A binder for this ASCH domain-containing protein from Clostridia faces a mixed chemical problem. The site places leucine, proline and aromatic side chains, which suit nonpolar partners, among lysines, arginines and acidic residues, which are costly to take out of water. An 80-residue minibinder has to accommodate both kinds of surface. Every structure and binding outcome described here comes from computation, and none has been measured.

The target sequence is: MLHKMKLQEDPFERIKNGTKTVEFRLYDEKRRTIQIGDEIEFSKLPELQEKLLVKVIDLYKEESFEKLFKKVFVGEDKEKIIEKAKSMNRFYTPEQEKEYGVVGIKIEIIK

The starting binder sequence is: GKSPAEILKILLKELEESSKSQKELMAKQLYKEVAEAQGFSTDPPSPKKMRAFLERVIAEGDEKVLRRAIKVVLAVLAAD

In silico complex, binder last:
Amino acid sequence: MLHKMKLQEDPFERIKNGTKTVEFRLYDEKRRTIQIGDEIEFSKLPELQEKLLVKVIDLYKEESFEKLFKKVFVGEDKEKIIEKAKSMNRFYTPEQEKEYGVVGIKIEIIK
Amino acid sequence: GKSPAEILKILLKELEESSKSQKELMAKQLYKEVAEAQGFSTDPPSPKKMRAFLERVIAEGDEKVLRRAIKVVLAVLAAD
């Protein structure tokens, strides 16, 4: 199944160059349809002209970004993990995080 | 390159084409943040007035107001 999502420039470029392999989202209704083996087309914000096609190779489901980041950023300092998780409040409220949970979507670029 | 006003116009069109109820709630948040930046009342207007306000920001906003609005809309679109 093909899913369509949008990325800001920095995460888009980091996926493109291989330095980012996990995308982080609320596990909302839209994300709950994603299965391992599905494809995602990312469109680069703001112009939505440049696109990347990736395959979903794993899903990490957790109740909070803090727990998710502890699993993904193994060995990272605890206070840095808390800071990263708190920064997600620019996108998602704590109430949304609690209501939906969160997901790490591990991806691989399709060449 | 596109001007900030042109960028915001593209982004608002994309926002409007998504889930109506979610985007209406997020558009009210965008109004509130832009109004706070300008020192205006942050009481949300009707949905029709909200759209007119954002179109006026596109047409007449200074670069600082436009970039703040762009930042908010980018976060909303990236979260969807």
């Amino acid at each position: 199944m093909l899913h369509k999502m949008k990325l800001q420039e920095d995460p888009f470029e980091r996926i493109k160059n291989g330095t980012k392999t996990v995308e982080f989202r609320l596990y909302d209704e839209k994300r709950r349809t994603i299965q391992i083996g599905d494809e995602i087309e990312f469109s680069k914000l703001p112009e939505l002209q440049e696109k990347l096609l990736v395959k979903v190779i794993d899903l990490y489901k957790e109740e909070s970004f803090e727990k998710l980041f502890k699993k993904v950023f193994v060995g990272e300092d605890k206070e840095k993990i808390i800071e990263k998780a708190k920064s997600m409040n620019r996108f998602y409220t704590p109430e949304q995080e609690k209501e939906y949970g969160v997901v790490g979507i591990k991806i691989e670029i399709i060449k | 390159g596109k001007s900030p006003a042109e960028i915001l116009k593209i982004l608002l069109k994309e926002l409007e084409e998504s889930s109506k109820s979610q985007k209406e709630l997020m558009a009210k948040q965008l109004y509130k943040e832009v109004a706070e930046a300008q020192g205006f009342s942050t009481d949300p207007p009707s949905p029709k007035k909200m759209r007119a306000f954002l179109e006026r920001v596109i047409a007449e906003g200074d670069e600082k107001v436009l970039r703040r609005a762009i930042k908010v809309v980018l976060a909303v679109l990236a979260a969807d």

At the start, the binder's helix 1 lies against the target's K6, P46 and L48, while helix 5 and the chain end reach Q8, R25, K30, R31, L45, P46, F91 and Y92. Each round edits the parent sequence, meaning the best design so far, and is judged against it.

What does L74→Y, in the binder's helix 5, do to the complex? It is predicted to destabilize it. The original leucine nestles against the target's Q8, L45 and P46, whereas the tyrosine variant cannot be placed on the target with confidence. A rigid ring with a hydroxyl may fit poorly where a branched aliphatic chain sits, though there is no reliable structure to show a clash. Leucine stays.

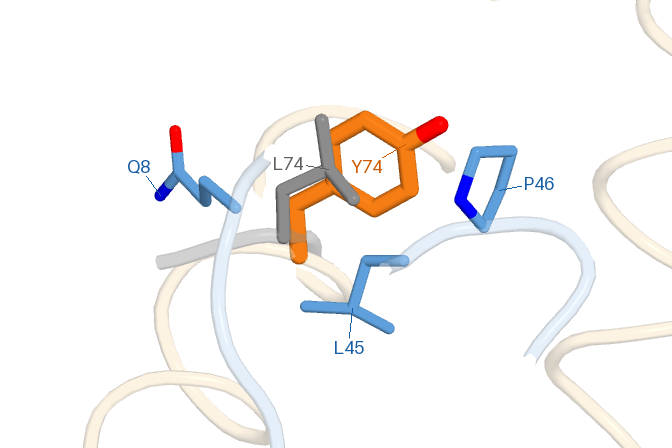
L74→Y beside the target's Q8, L45 and P46, with the old side chain in gray, the new one in orange and target residues in blue. Each close-up shows one of several predicted models, with close polar atoms joined by dashes; the description keeps to bonds found in a majority of the models.

How does the binder fare with A75→V and L77→Y, both in helix 5? Predicted binding is essentially unchanged. Valine touches the target's F91 as alanine does, and tyrosine keeps the leucine's contact with L45 while also reaching K6. Nearby, the binder's A78 and A79 pick up contacts with the target's Q8 and F91, but A79 loses its backbone hydrogen bond to R31, and the binder's D80 comes close to the target's like-charged D28. Gains and losses may cancel, and neither edit is kept.

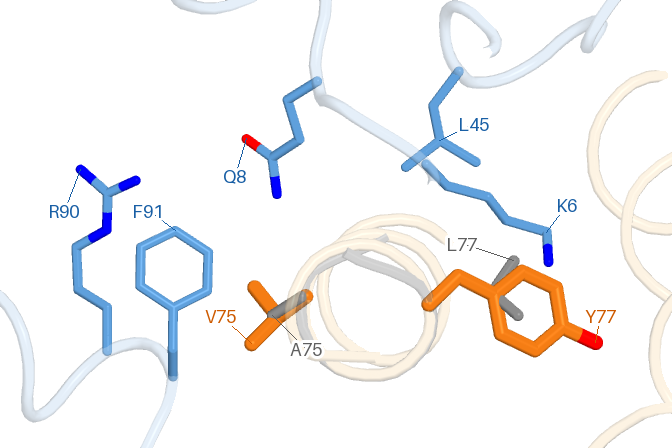
A75→V and L77→Y with the target's K6, Q8, L45, R90 and F91.

What follows from L11→F in helix 1? The variant is expected to bind about as well as the parent sequence. Phenylalanine takes over the leucine's contact with the target's P46, a reasonable pairing since aromatic rings often stack against proline. The binder's I7 loses touch with that same proline, while its A79 gains a contact with the target's F91. The ring seems to redistribute the packing without adding to it, so L11 remains.

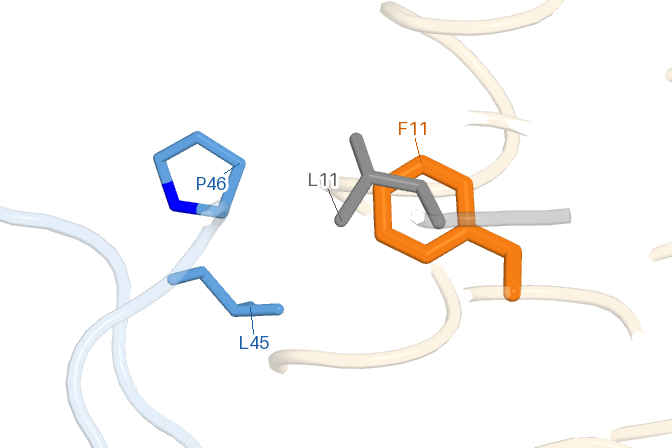
L11→F next to the target's L45 and P46.

What about L74→F, back in helix 5? This variant is expected to be a weaker binder. The leucine's fit against the target's Q8, L45 and P46 again gives way to an uncertain binding arrangement. Because phenylalanine has no hydroxyl, the earlier tyrosine result is hard to blame on polarity alone. The bulk or flat shape common to both rings is the likelier cause, and leucine is retained.

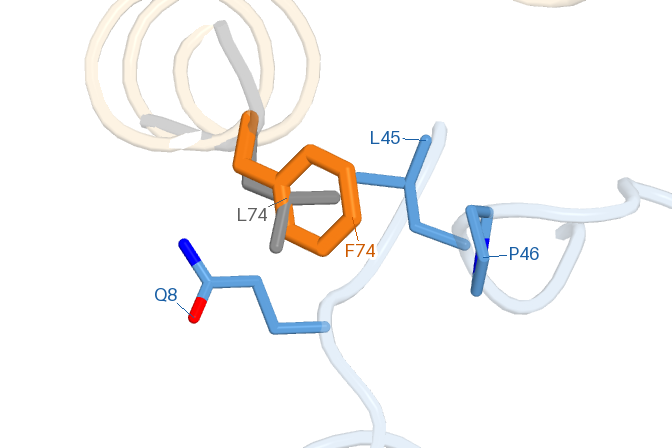
L74→F with the target's Q8, L45 and P46.

How do K2→R and D80→E, at opposite ends of the binder, affect the complex? They leave its predicted stability about the same. Both preserve charge while lengthening the side chain. The lysine rests against the target's E47, which the arginine only grazes, although the binder's I10 now contacts that glutamate. Residue 80 hydrogen bonds to the target's K30 and R31 through its backbone in both versions, which may explain why side-chain length matters little here. The parent sequence stands.

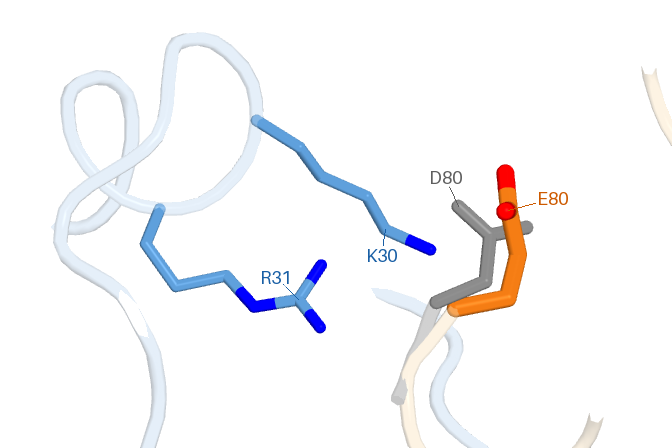
D80→E near the target's K30 and R31.

What happens when helix 5 receives L77→A and A78→L? Predicted binding is greatly reduced. In the parent sequence, L77 covers the target's L45, and the backbone of A78 hydrogen bonds to the target's R25; the variant has no dependable modelled position. Shrinking residue 77 may strip away nonpolar contact, and enlarging residue 78 may hold the helix off the surface. Either or both could be responsible, and the pair is dropped.

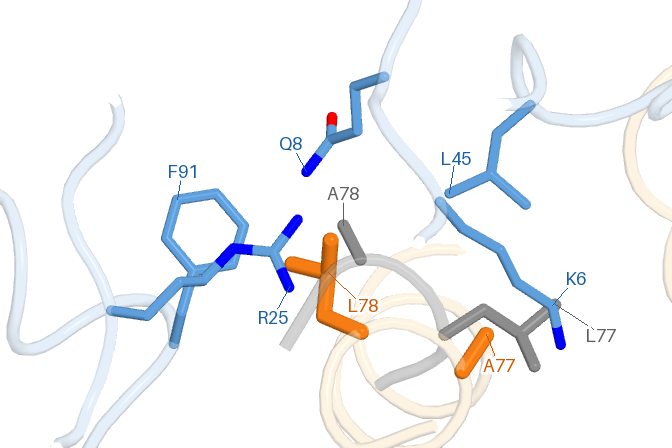
L77→A and A78→L among the target's K6, Q8, R25, L45 and F91.

What is the effect of A78→S alone? The serine variant is expected to be a stronger binder. It preserves the backbone hydrogen bond to the target's R25, and its hydroxyl adds a hydrogen bond to the target's Q8. Serine offers a polar group with very little extra volume, which plausibly suits a close approach to a glutamine. Elsewhere, the binder's I10 gains contact with the target's E47, and D80 gives up its backbone bond to the target's K30. This design becomes the parent sequence.

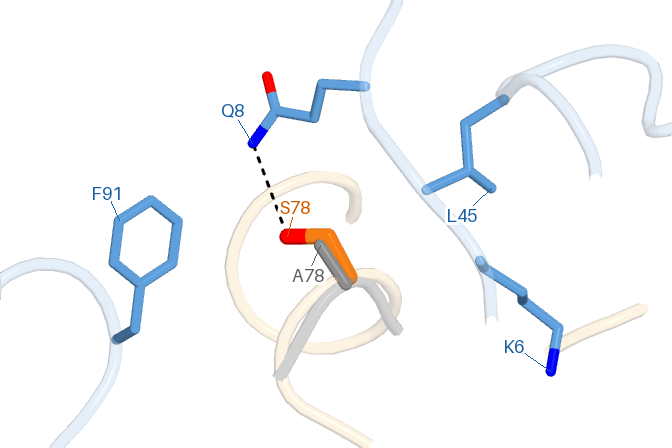
A78→S with the target's K6, Q8, L45 and F91.

Where do S78→Y and D80→E, at the end of helix 5 and the chain terminus, take the design? Together they are predicted to destabilize the complex severely. Before the edits, S78 bonds to the target's Q8 and R25, while D80 only brushes the target's R25, K30 and R31. Afterwards, no trustworthy bound structure emerges. D80→E was tolerated in an earlier pairing, so suspicion falls on the tyrosine. Leucine at 78 also accompanied a large setback, which suggests limited room, although neither large residue was tried alone. Serine and aspartate stay.

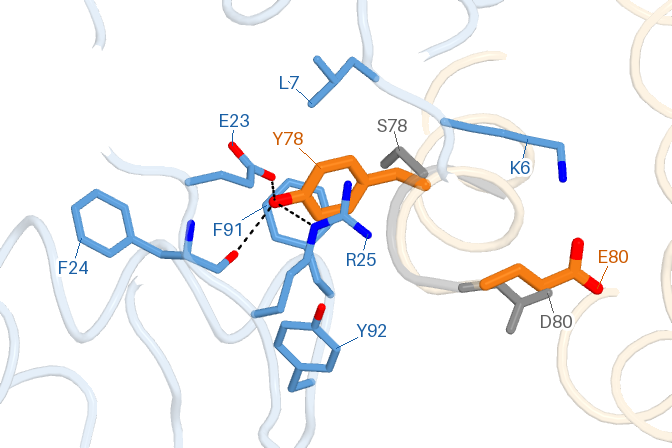
S78→Y and D80→E, with target residues including K6, R25, F91 and Y92.

What comes of E14→N in helix 1 together with L30→R in helix 3? Predicted binding is improved. The glutamate forms a salt bridge with the target's K6 and touches L48. Asparagine gives up K6, but stays against L48 and hydrogen bonds to the backbone of P46. The binder's L30 has no lasting contact with the target, whereas arginine there lies against F91 and bonds to the backbone of R90 and F91.

Both new side chains are hydrogen-bond donors, well suited to exposed backbone carbonyls. Their bonds may outweigh the loss of the salt bridge, of the binder's K2 contact with E47, and of its A79 backbone bond to Y92. The credit cannot be divided, and both edits are carried forward.

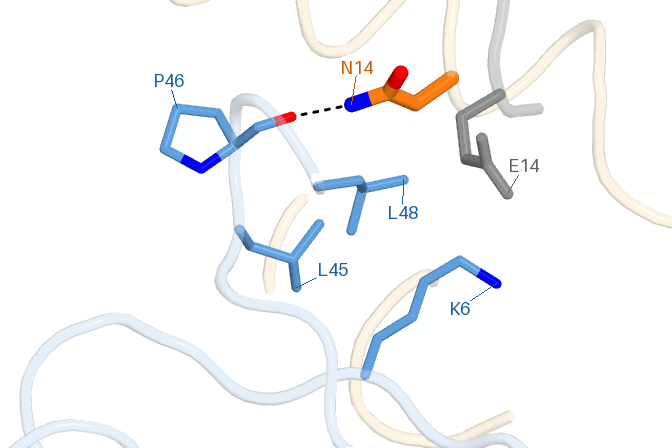
E14→N with the target's K6, L45, P46 and L48.

How does the complex respond to L11→Y in helix 1 and L77→I in helix 5? The variant is expected to be a much weaker binder. The two leucines lie against the target's neighboring P46 and L45, respectively, and with both replaced the binder's placement becomes unreliable. Phenylalanine was tolerated at 11, so a ring alone is an unlikely explanation. Tyrosine's hydroxyl could be awkward to bury, or isoleucine's branch near the backbone could disturb the helix or its fit. Both leucines are kept.

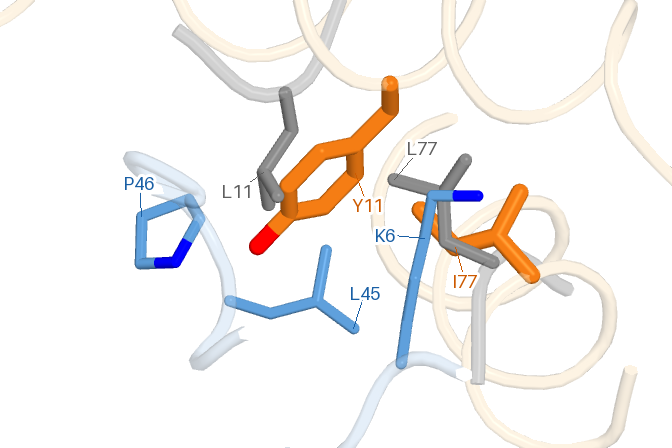
L11→Y and L77→I beside the target's K6, L45 and P46.

What results from I10→Y and L77→F, in the same two helices? Predicted binding is sharply reduced. Tyrosine maintains the isoleucine's contact with the target's P46, and also touches E47 and bonds to its backbone. Phenylalanine meets L45 just as leucine does. However, the binder's N14 loses contact with the target's L48, and its R30 loses the bond to the F91 backbone. The rings may shift the binder slightly, but these contacts do not fully explain so large a drop, particularly since tyrosine was tolerated at 77 in another pairing. Neither edit is adopted.

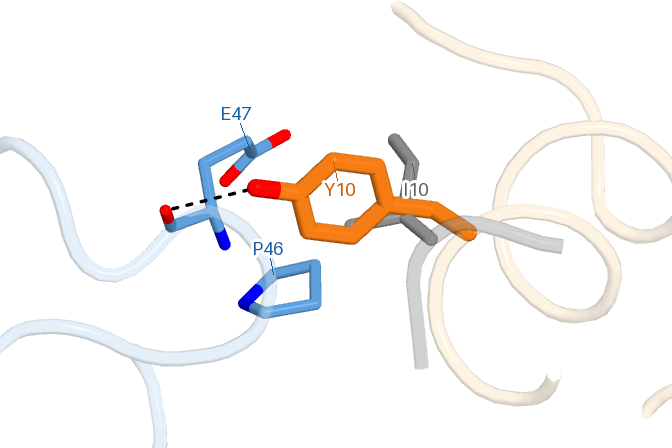
I10→Y with the target's P46 and E47.

What do A69→V and A75→E, both in helix 5, bring about? The pair is predicted to stabilize the complex substantially. Residue 69 makes no steady contact with the target as either alanine or valine. At 75, alanine touches only the target's F91, while glutamate extends to R90 as well. Its methylene groups can lie against the ring, and its negative charge should complement the arginine, although no salt bridge is modelled.

The binder's K28 also gains a hydrogen bond to the target's F91 backbone, as its R30 loses one there and its S78 loses the bond to Q8. Glutamate is the more obvious contributor, but an indirect effect of valine on the binder's fold cannot be excluded. Both enter the parent sequence.

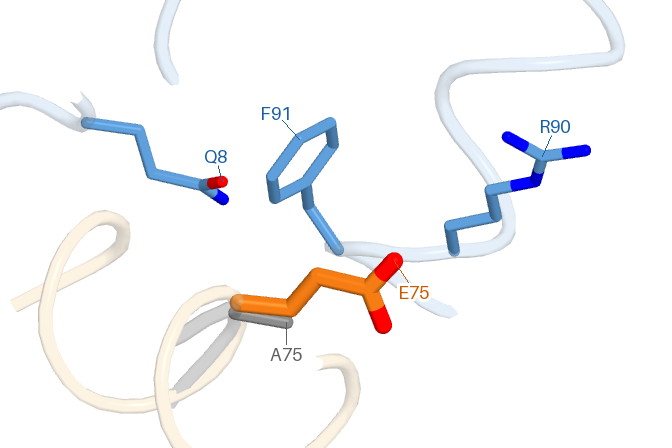
A75→E with the target's Q8, R90 and F91.

Does anything change with K13→R in helix 1 and S19→K in helix 2? Predicted binding is about the same. Neither position holds a steady contact with the target before or after editing. One edit conserves a positive charge and the other adds one, apparently too far from a partner to matter. They are not carried forward.

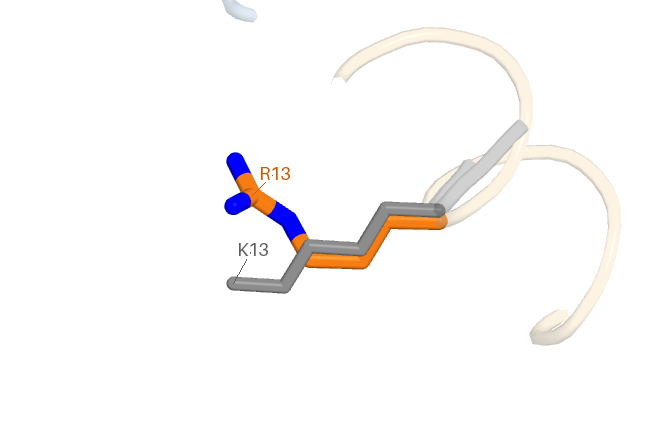
K13→R, with no target residue close enough to be drawn.

How about A27→K in helix 2 with E33→D in helix 3? The variant is expected to be neither a stronger nor a weaker binder. Although these positions flank the binder's K28 and R30, neither the added lysine nor the shortened acid engages the target, and nor do the residues they replace. Being near an interface residue in sequence does not guarantee facing the target. The parent sequence is retained.

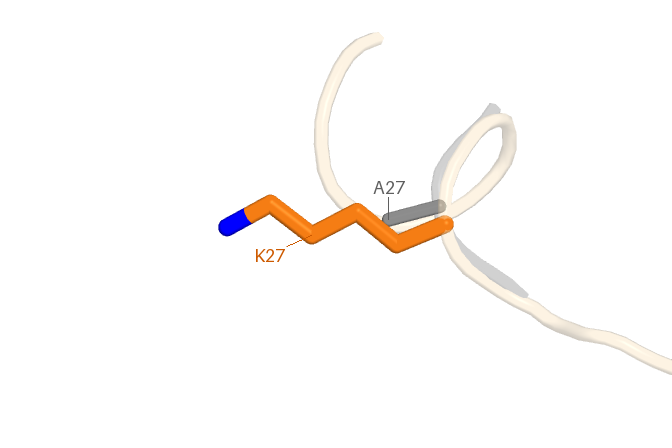
A27→K, with no target residue near enough to appear.

What does the charge reversal E36→R do in helix 3? The predicted stability of the complex is essentially unchanged. Neither glutamate nor arginine makes a lasting contact with the target, which suggests that charge at this spot has little bearing on the interface. E36 stays.

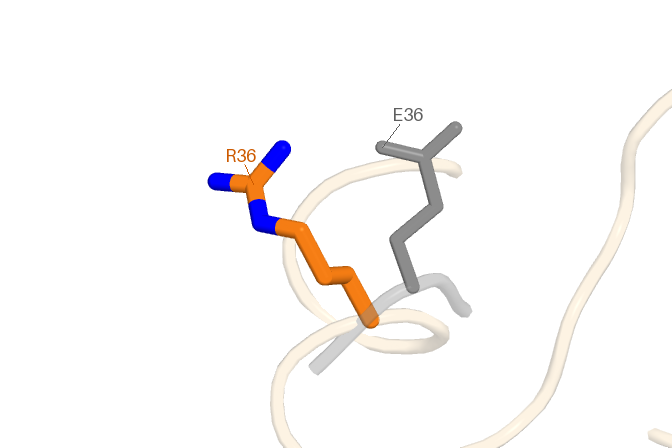
E36→R, with no target residue within drawing range.

What is the outcome of I10→V in helix 1 and E75→R in helix 5? This design is expected to be a weaker binder. Isoleucine spans the target's P46 and E47, while the shorter valine reaches only P46. Arginine at 75 still lies against the target's R90 and F91, but now brings a positive charge close to that of R90. Repulsion would fit the earlier gain that came with glutamate, though the smaller contact at 10 may share the blame. Both edits are set aside.

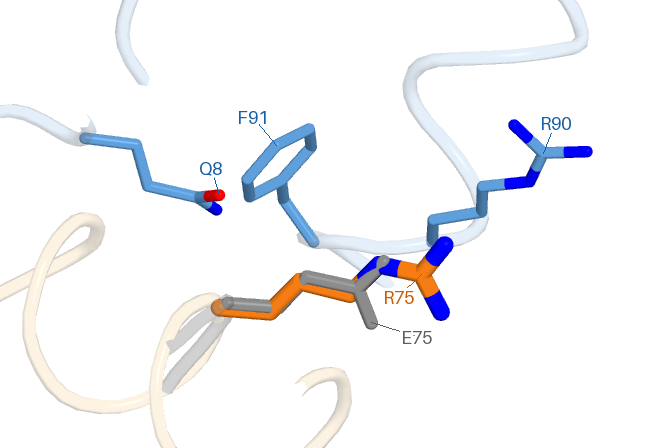
E75→R with the target's Q8, R90 and F91.

The best design overall carries E14→N, L30→R, A69→V, A75→E and A78→S. It is expected to be a much stronger binder than the starting design, and its interface is predicted with confidence.

Its sequence is: GKSPAEILKILLKNLEESSKSQKELMAKQRYKEVAEAQGFSTDPPSPKKMRAFLERVIAEGDEKVLRRVIKVVLEVLSAD

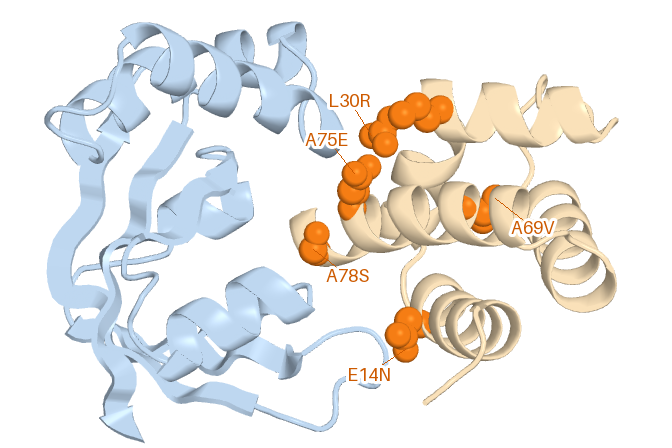
The whole final complex, with the target in pale blue, the binder in pale orange and side chains that differ from the start as orange spheres.

On this target, the predictions favor nonpolar cover for L45 and P46, supplied by the binder's I7, I10, L11, L74 and L77. Leucine at 74 has the clearest support, since both aromatic replacements reduce predicted binding. Positions 11 and 77 can each take a ring in some settings, without a predicted gain. At the end of helix 5, the models favor a small serine at 78, which with A79 presents backbone to the target's R25 and R31, while A79 also rests against Y92.

Around this core, the favored side chains are polar: N14 bonds to the target's P46 backbone, K28 and R30 bond to the backbone around R90 and F91, and K2 forms a salt bridge with E47. Beside the target's R90 and F91, the predictions point to glutamate at 75. They argue against rings at 74 and, less directly because the edits came in pairs, against bulk at 78, a stripped-down side chain at 77, and added positive charge near R90, where the binder's K71 already sits. Surface edits that never reach the target mostly leave predicted binding where it is.